# Swapping antibody side chains against a phage receiver domain

A tryptophan flanked along its helix by a glutamate, another tryptophan and two methionines marks this site on the cyclic-phosphate processing Receiver domain-containing protein from Stanwilliamsviridae. The binder is an antibody Fv. Every structure here is modeled, and every verdict on binding is a prediction drawn from those models, not a measurement.

Target sequence, possibly one domain of the protein: MRVWLDDLREAPDGWLWLTSSHAAINWLEWARMMNVHPQVWSFDHDLGGDDTSRIVVLWMCEHNFWPVECKVHSANPVGIEWLRGMIQRYAPEGTLK

Starting binder: VH: EVQLVESGGGLVQPKGSLKLSCAASGFTFSLSIMNWVRQAPGKGLEWVARIYSKSLNYVTYYADSVKDRFTISRDDSQSMLYLQMNNLKTEDTAMYYCVRVAFPYWGQGTSVTVSS VL: DIQMTQSPASLSASVGETVTITCRASGNIYNFLAWFQQKQGKSPQLLVYNANTLLDGVPSRFSGSGSGTQYSLKINSLQPEDFGSYYCQHGLGPSQTFGGGTKLEIK

Co-folded model of the target and the binder:
């Protein structure tokens, strides 16, 4: 399963498109219960209004439940730094690409 | 073994208030996203409210039908989930269930009747 | 939010028959669909998640299928204990939207 978290830019063909942090966390709760790890998760930082991907990465940290691979495709340089920094620090080595 | 036990239901008049409780055991409650789901007599299931963990800033979401009347809250030290229901209406009459997100585990429910 | 339309609303069948219950989503839910069984007077119990994965302990006569916007629960060789109500639920979006339910009565 490949996941694209972005409120504006459409997911690549064959990817699951999620548009909010709430949808992402709901999906992750289902995935964790089933012990189904996404193969790839690509994050935008800003998800519209006050919503961001930060809470999704915090969820992954809290449950120690990570995609095999994490990517960041945001244009927000502060957001990129925060997301990549958290993934690099807490996810298994090699998760961040 | 996961257990969820709801309590606090009863008969209440319209515009009244009631607070439901759910005692949780058998899992790490403080890390779990918790929900209330209700079922009116002879009707289907309706999601009511959700609350995130402390690490996720206790963010809450509500169904439109209960927004601004119901408040979901939790006490992680006691492993308790709550639903404060204010300005109750007859359409709030239902069995109320405490539920974890994505879930095999439901409580037995607590019955709320809103009637003149 | 994505709406679920479940059909039929009620269904009568005999022991040994095969039945199919359908849920249609108003948009693609990417197999984020669960099926629940609720027996009279009891809380719902999960049968199927991720559209087609049976929860451990669920009899193999139950099967889930579908993709995109169309999903089904099939019950082969109905048993007396299969009587009750069935609900689908999608896992996308801020609410956990349920289908309207199907009441299954055994003749």
């Amino acid at each position: 399963m490949r996941v694209w978290l972005d409120d504006l830019r459409e997911a690549p063909d064959g990817w699951l498109w999620l548009t909010s942090s709430h949808a992402a966390i709901n999906w992750l709760e289902w995935a964790r219960m089933m012990n189904v790890h996404p193969q790839v998760w690509s994050f935008d930082h800003d998800l519209g209004g006050d919503d961001t991907s930060r809470i999704v990465v915090l969820w992954m940290c809290e449950h120690n439940f990570w995609p095999v691979e994490c990517k960041v495709h945001s244009a927000n340089p502060v957001g990129i730094e925060w997301l990549r920094g958290m993934i690099q620090r807490y996810a298994p080595e090699g998760t961040l690409k | 073994e996961v257990q969820l036990v709801e309590s606090g239901g009863g008969l209440v008049q319209p515009k009244g208030s009631l607070k439901l409780s759910c005692a949780a055991s058998g899992f790490t409650f403080s890390l779990s996203i918790m929900n209330w789901v209700r079922q009116a007599p002879g009707k289907g299931l309706e999601w009511v409210a959700r609350i995130y963990s402390k690490s996720l800033n206790y963010v809450t979401y509500y169904a439109d039908s209960v927004k601004d009347r119901f408040t979901i809250s939790r006490d992680d030290s006691q492993s308790m989930l709550y639903l404060q229901m204010n300005n109750l209406k007859t359409e709030d009459t239902a069995m109320y269930y405490c539920v974890r997100v994505a879930f095999p585990y439901w409580g037995q429910g607590t019955s709320v009747t809103v009637s003149s | 939010d994505i709406q679920m339309t479940q059909s039929p609303a009620s269904l009568s069948a005999s022991v040994g028959e095969t039945v199919t219950i359908t849920c249609r989503a108003s948009g693609n839910i990417y197999n984020f669909l669960a099926w629940f069984q609720q027996k009279q007077g009891k809380s719902p119990q999960l049968l199927v998640y991720n559209a087609n994965t049976l929860l451990d302990g669920v009899p193999s006569r139950f099967s889930g299928s579908g993709s995109g916007t169309q999903y089904s629960l099939k019950i082969n060789s109905l048993q007396p204990e299969d009587f009750g109500s069935y609900y689908c639920q999608h896992g996308l979006g801020p609410s956990q939207t349920f289908g309207g339910g199907t009441k299954l009565e055994i003749k």

Numbering runs sequentially along each chain. Each candidate is built on, and compared with, the best design so far, called the template.

1. What happens to predicted binding with heavy-chain L to K at position 31? It goes up, and this candidate becomes the template. Both residues in this CDR-H1 position rest against target E62 and hydrogen-bond through the backbone to target H63. With contacts unchanged, a plausible reason is lysine's positive charge beside the glutamate.

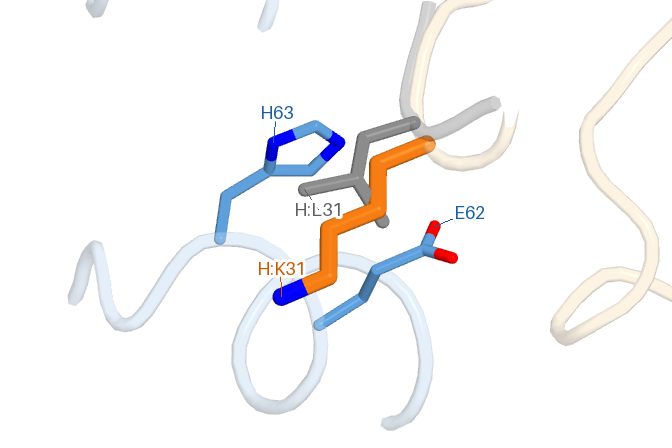
Heavy-chain L to K at position 31 beside target E62 and H63, with the old side chain gray, the new one orange and target residues blue. Here and below, any dashes link polar atoms that lie close in one sampled model; a bond that most other predictions lack is treated as absent in the text.

2. Would light-chain Y to R at position 30 make the binder better? Probably not; it looks worse in the model and is set aside. Tyrosine and arginine both lie against target L16 from CDR-L1, so the contacts do not explain the drop.

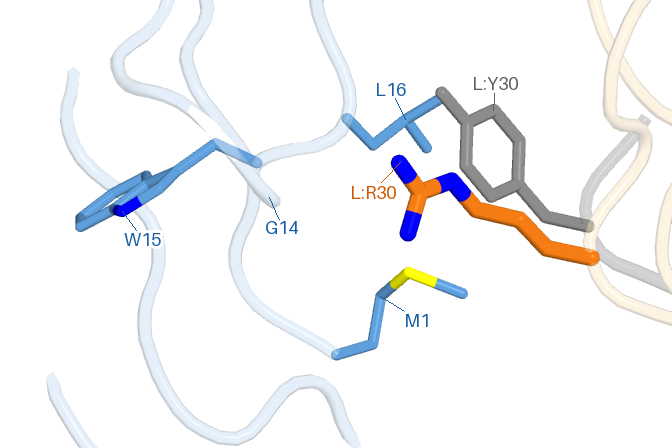
Light-chain Y to R at position 30, near target W15 and L16.

3. How does light-chain G to T at position 93 look for binding? Unremarkable: predicted binding is about the same, so the template stays. This CDR-L3 position hydrogen-bonds to target N26 through its backbone, which either residue can supply. Neighboring light-chain P94 loses its backbone hydrogen bond to target H22, at no evident cost.

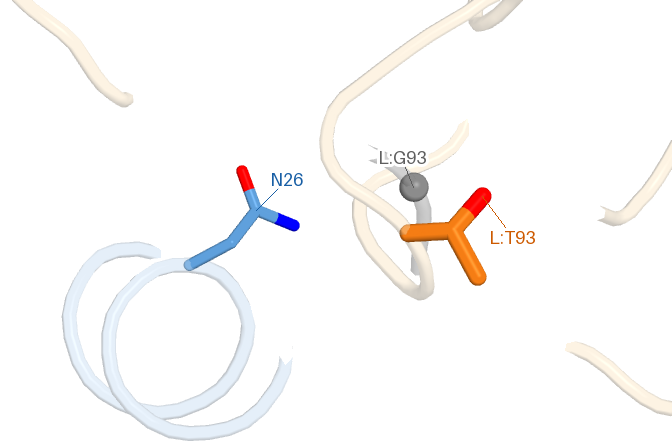
Light-chain G to T at position 93, beside target N26.

4. What is the predicted effect of heavy-chain S to L at position 55? Decline, and the template stands. The CDR-H2 serine hydrogen-bonds to target E62; leucine cannot, and leans on target L58. Heavy-chain R50 and light-chain P94 also lose contacts with target H22, and heavy-chain Y52 with target I55, suggesting a wider disturbance in this setting.

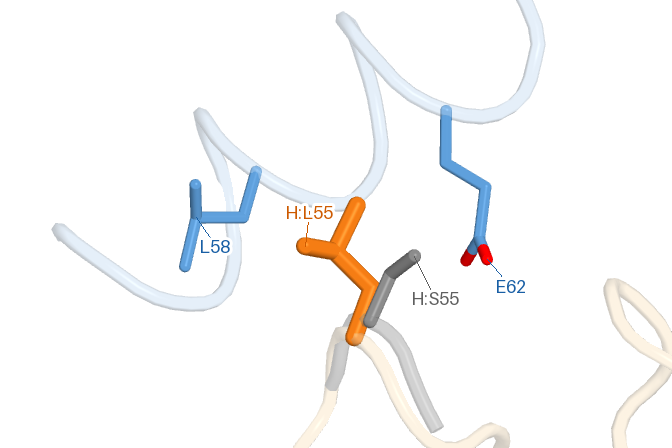
Heavy-chain S to L at position 55, with target L58 and E62.

5. Is the binder expected to bind better with heavy-chain S to H at position 55? No, about the same, and the swap is not kept. Histidine preserves the hydrogen bond to target E62 and also presses against it, so there appears to be room for a larger side chain.

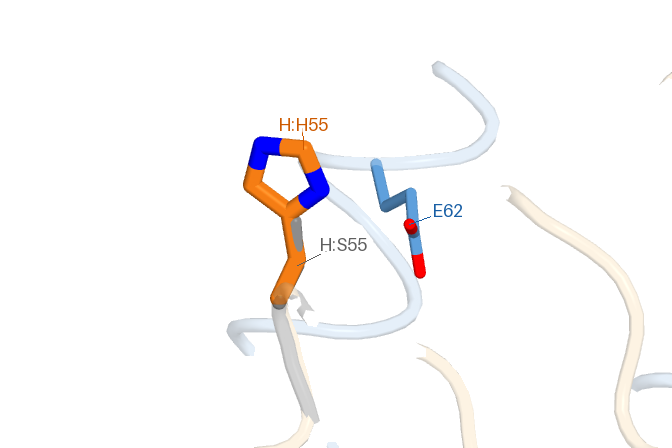
Heavy-chain S to H at position 55, beside target E62.

6. What happens to binding with heavy-chain S to L at position 55, heavy-chain V to A at 101 and light-chain Y to R at 30? It likely goes up, and all three enter the template. The leucine now lies against target E62 without serine's hydrogen bond. The CDR-H3 alanine keeps valine's contact with target E29, the arginine only grazes target L16 and W17, and heavy-chain P104 gains contact with target M33. Two of these swaps fare worse alone, so the smaller alanine may let the interface settle differently, though it is not tested by itself.

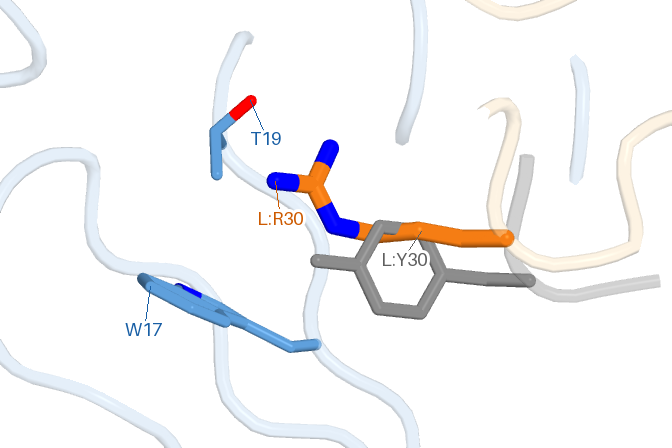
Light-chain Y to R at position 30 near target W17 and T19, with the old binder laid onto the new pose.

7. Would heavy-chain I to E at position 33, S to K at 53 and V to I at 59 make a better binder? Probably not; it looks far worse and is dropped. In the template, heavy-chain S53 hydrogen-bonds to target E62, I33 brushes target I25, E29 and W59, and V59 brushes target I55. The candidate cannot be placed reliably on the target. Repulsion between the new glutamate and target E29, or crowding by lysine, is only conjecture.

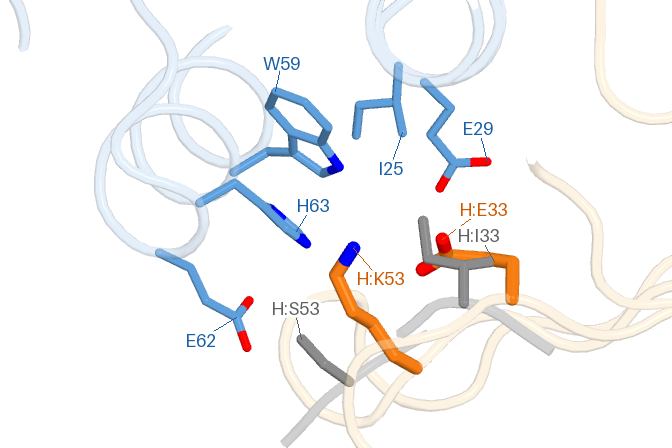
Heavy-chain S to K at position 53 and I to E at 33, with target I25, E29, W59 and E62.

8. How do heavy-chain L to K at position 56, light-chain L to F at 54 and light-chain D to E at 56 look? Very poor: predicted binding falls sharply, and the template stays. Heavy-chain L56 nestles against target I55, L58 and W59, whereas lysine merely skims target S21 and I55. Heavy-chain L55 takes over that patch, while heavy-chain Y52 loses its hydrophobic contacts and S53 its hydrogen bond. The light-chain positions have little target contact, so charge at a greasy patch is the likeliest cause.

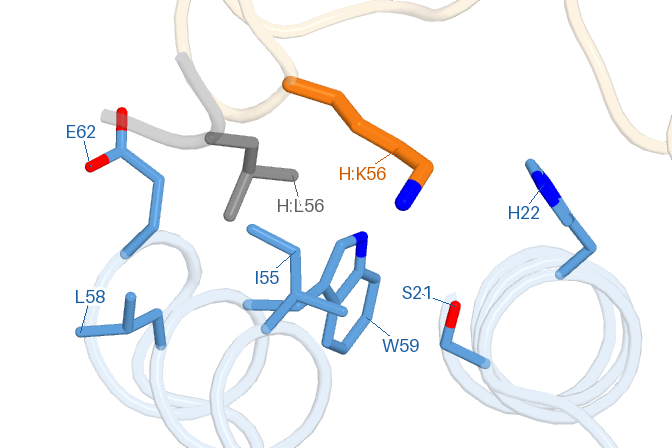
Heavy-chain L to K at position 56, with target S21, I55, L58 and W59.

9. What verdict sums up the prediction for heavy-chain K to L at position 31, heavy-chain L to S at 55 and light-chain R to Y at 30? Decline, so these reversions are discarded. Serine regains its hydrogen bond to target E62 and the other two positions keep their contacts, but light-chain L46 and Y49 leave target M33. That loss, or the missing lysine charge, may outweigh the bond.

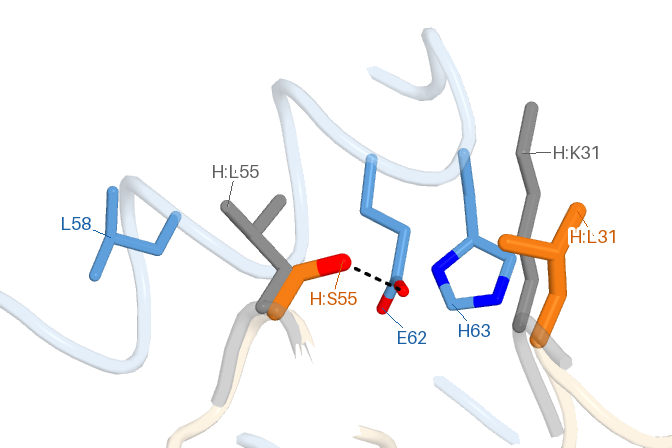
Heavy-chain K to L at position 31 and L to S at 55, with target L58, E62 and H63.

10. Does the model favor heavy-chain L to I at position 55, light-chain F to Y at 32 and light-chain Y to E at 49? No, predicted binding is far worse, and none is kept. Isoleucine still meets target E62. At light-chain 32, tyrosine holds target W27 but gives up L16 and L18. At framework position 49, glutamate holds target W30 but gives up M33 and M34. Both light-chain swaps add polarity against a nonpolar surface, which probably contributes.

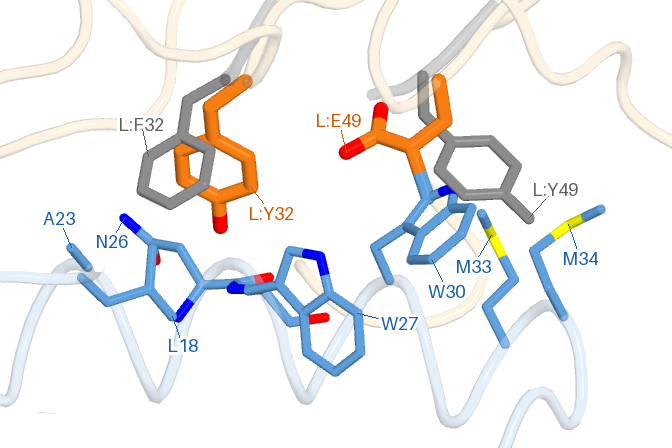
Light-chain F to Y at position 32 and Y to E at 49, with target L18, W27, W30, M33 and M34.

11. What happens to binding with light-chain F to L at position 32, G to A at 91 and Q to L at 96? It likely goes up, making this the template. Leucine at 32 trades target L16 for A23 while keeping L18 and W27. Alanine retains glycine's backbone hydrogen bond to target N26 and adds contact with N26 and W30; position 96 still only brushes N26. Light-chain L92 gains a backbone hydrogen bond with target A23 and light-chain D56 reaches target M34, though heavy-chain A102 leaves target M33. A snugger fit is plausible, but the credit cannot be divided.

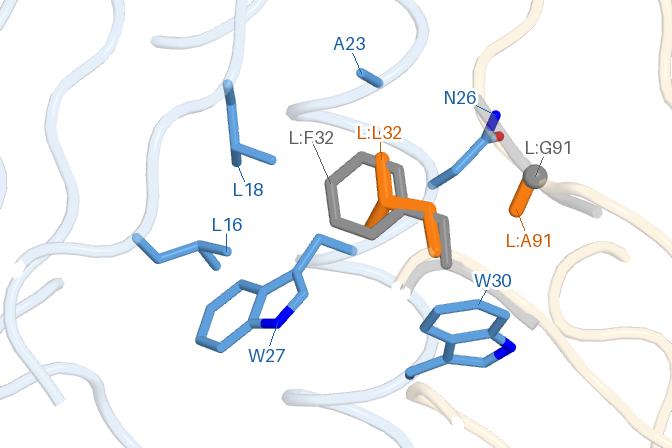
Light-chain F to L at position 32 and G to A at 91, with target L18, A23, N26, W27 and W30.

12. Would heavy-chain S to R at position 30, light-chain R to S at 30 and light-chain A to R at 34 help? Probably not; predicted binding is worse, and the template holds. Heavy-chain 30 stays at the fringe of target E62. The new serine replaces arginine's packing against target W17 with a hydrogen bond to its backbone, and light-chain 34 loses its faint touch on target W30. Heavy-chain A102 regains target M33, but light-chain L46, L55 and D56 leave the methionines, perhaps displaced by the bulky arginine at 34.

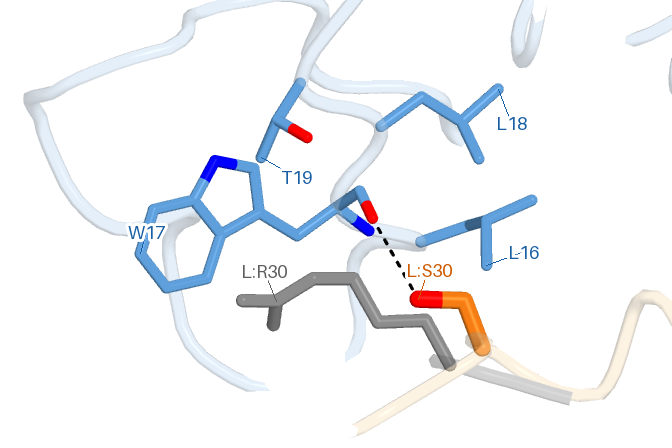
Light-chain R to S at position 30, with target L16, W17, L18 and T19.

13. How do heavy-chain Y to S at position 58, light-chain T to S at 53 and light-chain L to D at 92 look? Unremarkable, with predicted binding about level and the template unchanged. The first two positions make no lasting target contact. Aspartate loses leucine's backbone hydrogen bond with target A23, and light-chain Y49 leaves target M33. A new backbone bond from light-chain G93 to target N26 may compensate.

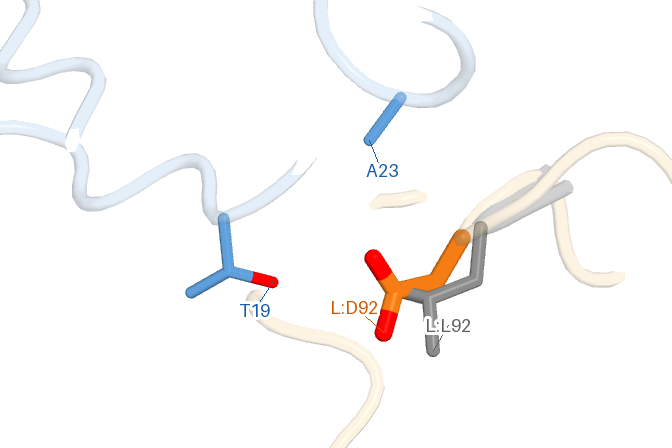
Light-chain L to D at position 92, near target T19 and A23.

14. What is predicted for heavy-chain K to L at position 31, heavy-chain L to S at 55 and light-chain L to F at 32? Decline, so the template stays. Position 31 keeps its contacts, serine again hydrogen-bonds to target E62, and phenylalanine trades target A23 for L16. As in candidate 9, restoring that bond does not appear to offset the accompanying reversions.

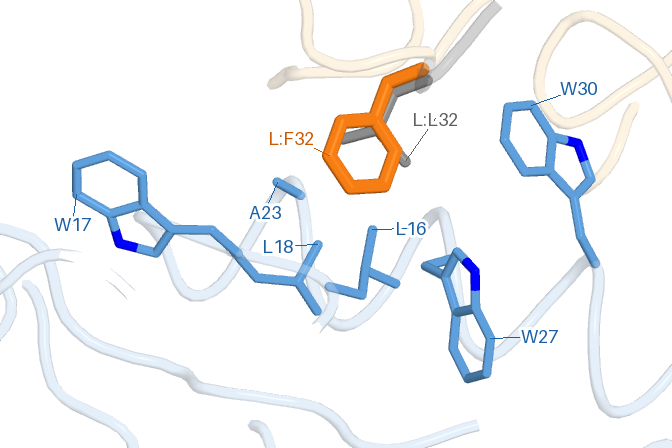
Light-chain L to F at position 32, with target L16, L18, A23 and W27.

15. Is binding expected to improve with light-chain L to I at position 32, Y to I at 49 and D to G at 56? No, it is about the same, and none is kept. Isoleucine at 32 keeps target L18 and exchanges A23 and W27 for W30, which light-chain A34 also meets. Glycine loses target M34. Isoleucine at 49 covers target W30, M33 and M34 as tyrosine does, suggesting that nonpolar bulk matters more than a ring.

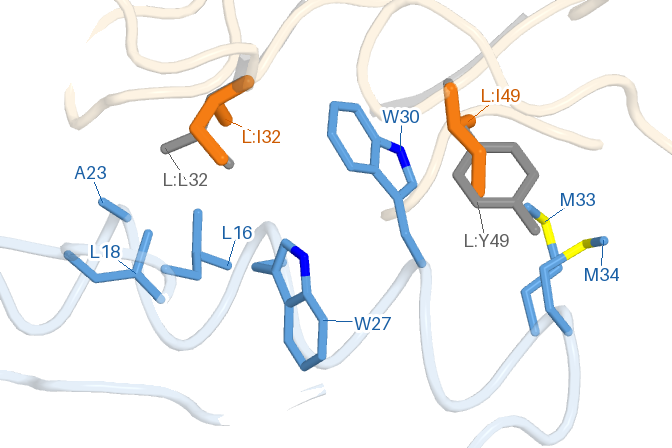
Light-chain L to I at position 32 and Y to I at 49, with target L18, W27, W30, M33 and M34.

16. What happens to binding with light-chain L to V at position 32, Y to I at 49 and D to E at 56? It likely stays put, as does the template. Valine leaves target L18, A23 and W27 for W30, isoleucine preserves tyrosine's contacts, and glutamate loses target M34. Light-chain L92 loses its backbone bond with target A23, perhaps balanced by light-chain G93 bonding to target N26 and light-chain A34 meeting target W30.

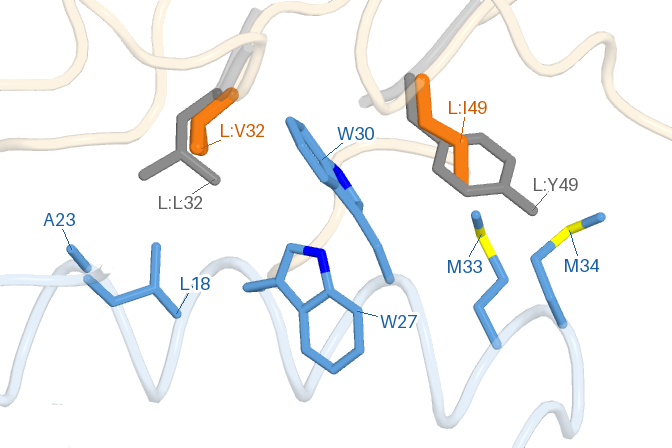
Light-chain Y to I at position 49 and L to V at 32, with target L18, W27, W30, M33 and M34.

The best design is candidate 11, predicted to bind far better than the start, with a confidently modeled interface. It carries heavy-chain K31, L55 and A101 and light-chain R30, L32, A91 and L96.

Its sequence: VH: EVQLVESGGGLVQPKGSLKLSCAASGFTFSKSIMNWVRQAPGKGLEWVARIYSKLLNYVTYYADSVKDRFTISRDDSQSMLYLQMNNLKTEDTAMYYCVRAAFPYWGQGTSVTVSS VL: DIQMTQSPASLSASVGETVTITCRASGNIRNLLAWFQQKQGKSPQLLVYNANTLLDGVPSRFSGSGSGTQYSLKINSLQPEDFGSYYCQHALGPSLTFGGGTKLEIK

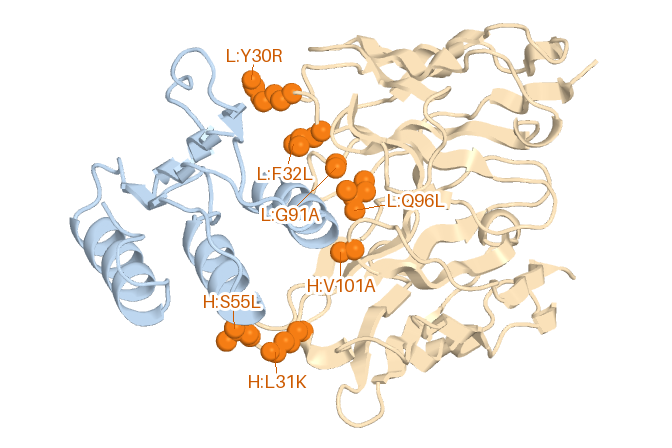
The final complex, with the target pale blue, the binder pale orange and side chains that differ from the start as orange spheres.

So what does this target want? The predictions favor nonpolar cover for two patches. Target I55, L58 and W59 take a leucine at heavy-chain 56, with heavy-chain Y52 alongside. The surface from target L18 and W27 to W30, M33 and M34 takes leucine, isoleucine or valine at light-chain 32, tyrosine or isoleucine at light-chain 49, and a small alanine at light-chain 91.

Around target E62, the models favor lysine at heavy-chain 31 and keep the hydrogen bond from heavy-chain S53. Heavy-chain R50 bonds to target N26, and heavy-chain Y52 and Y61 to target H22, though these anchors are never swapped. Leucine at heavy-chain 55 and arginine at light-chain 30 are favored only in a combination that includes alanine at heavy-chain 101.

The predictions argue against charge at heavy-chain 56 or light-chain 49, and against pairing glutamate at heavy-chain 33 with lysine at 53, although each warning comes from a candidate with several swaps.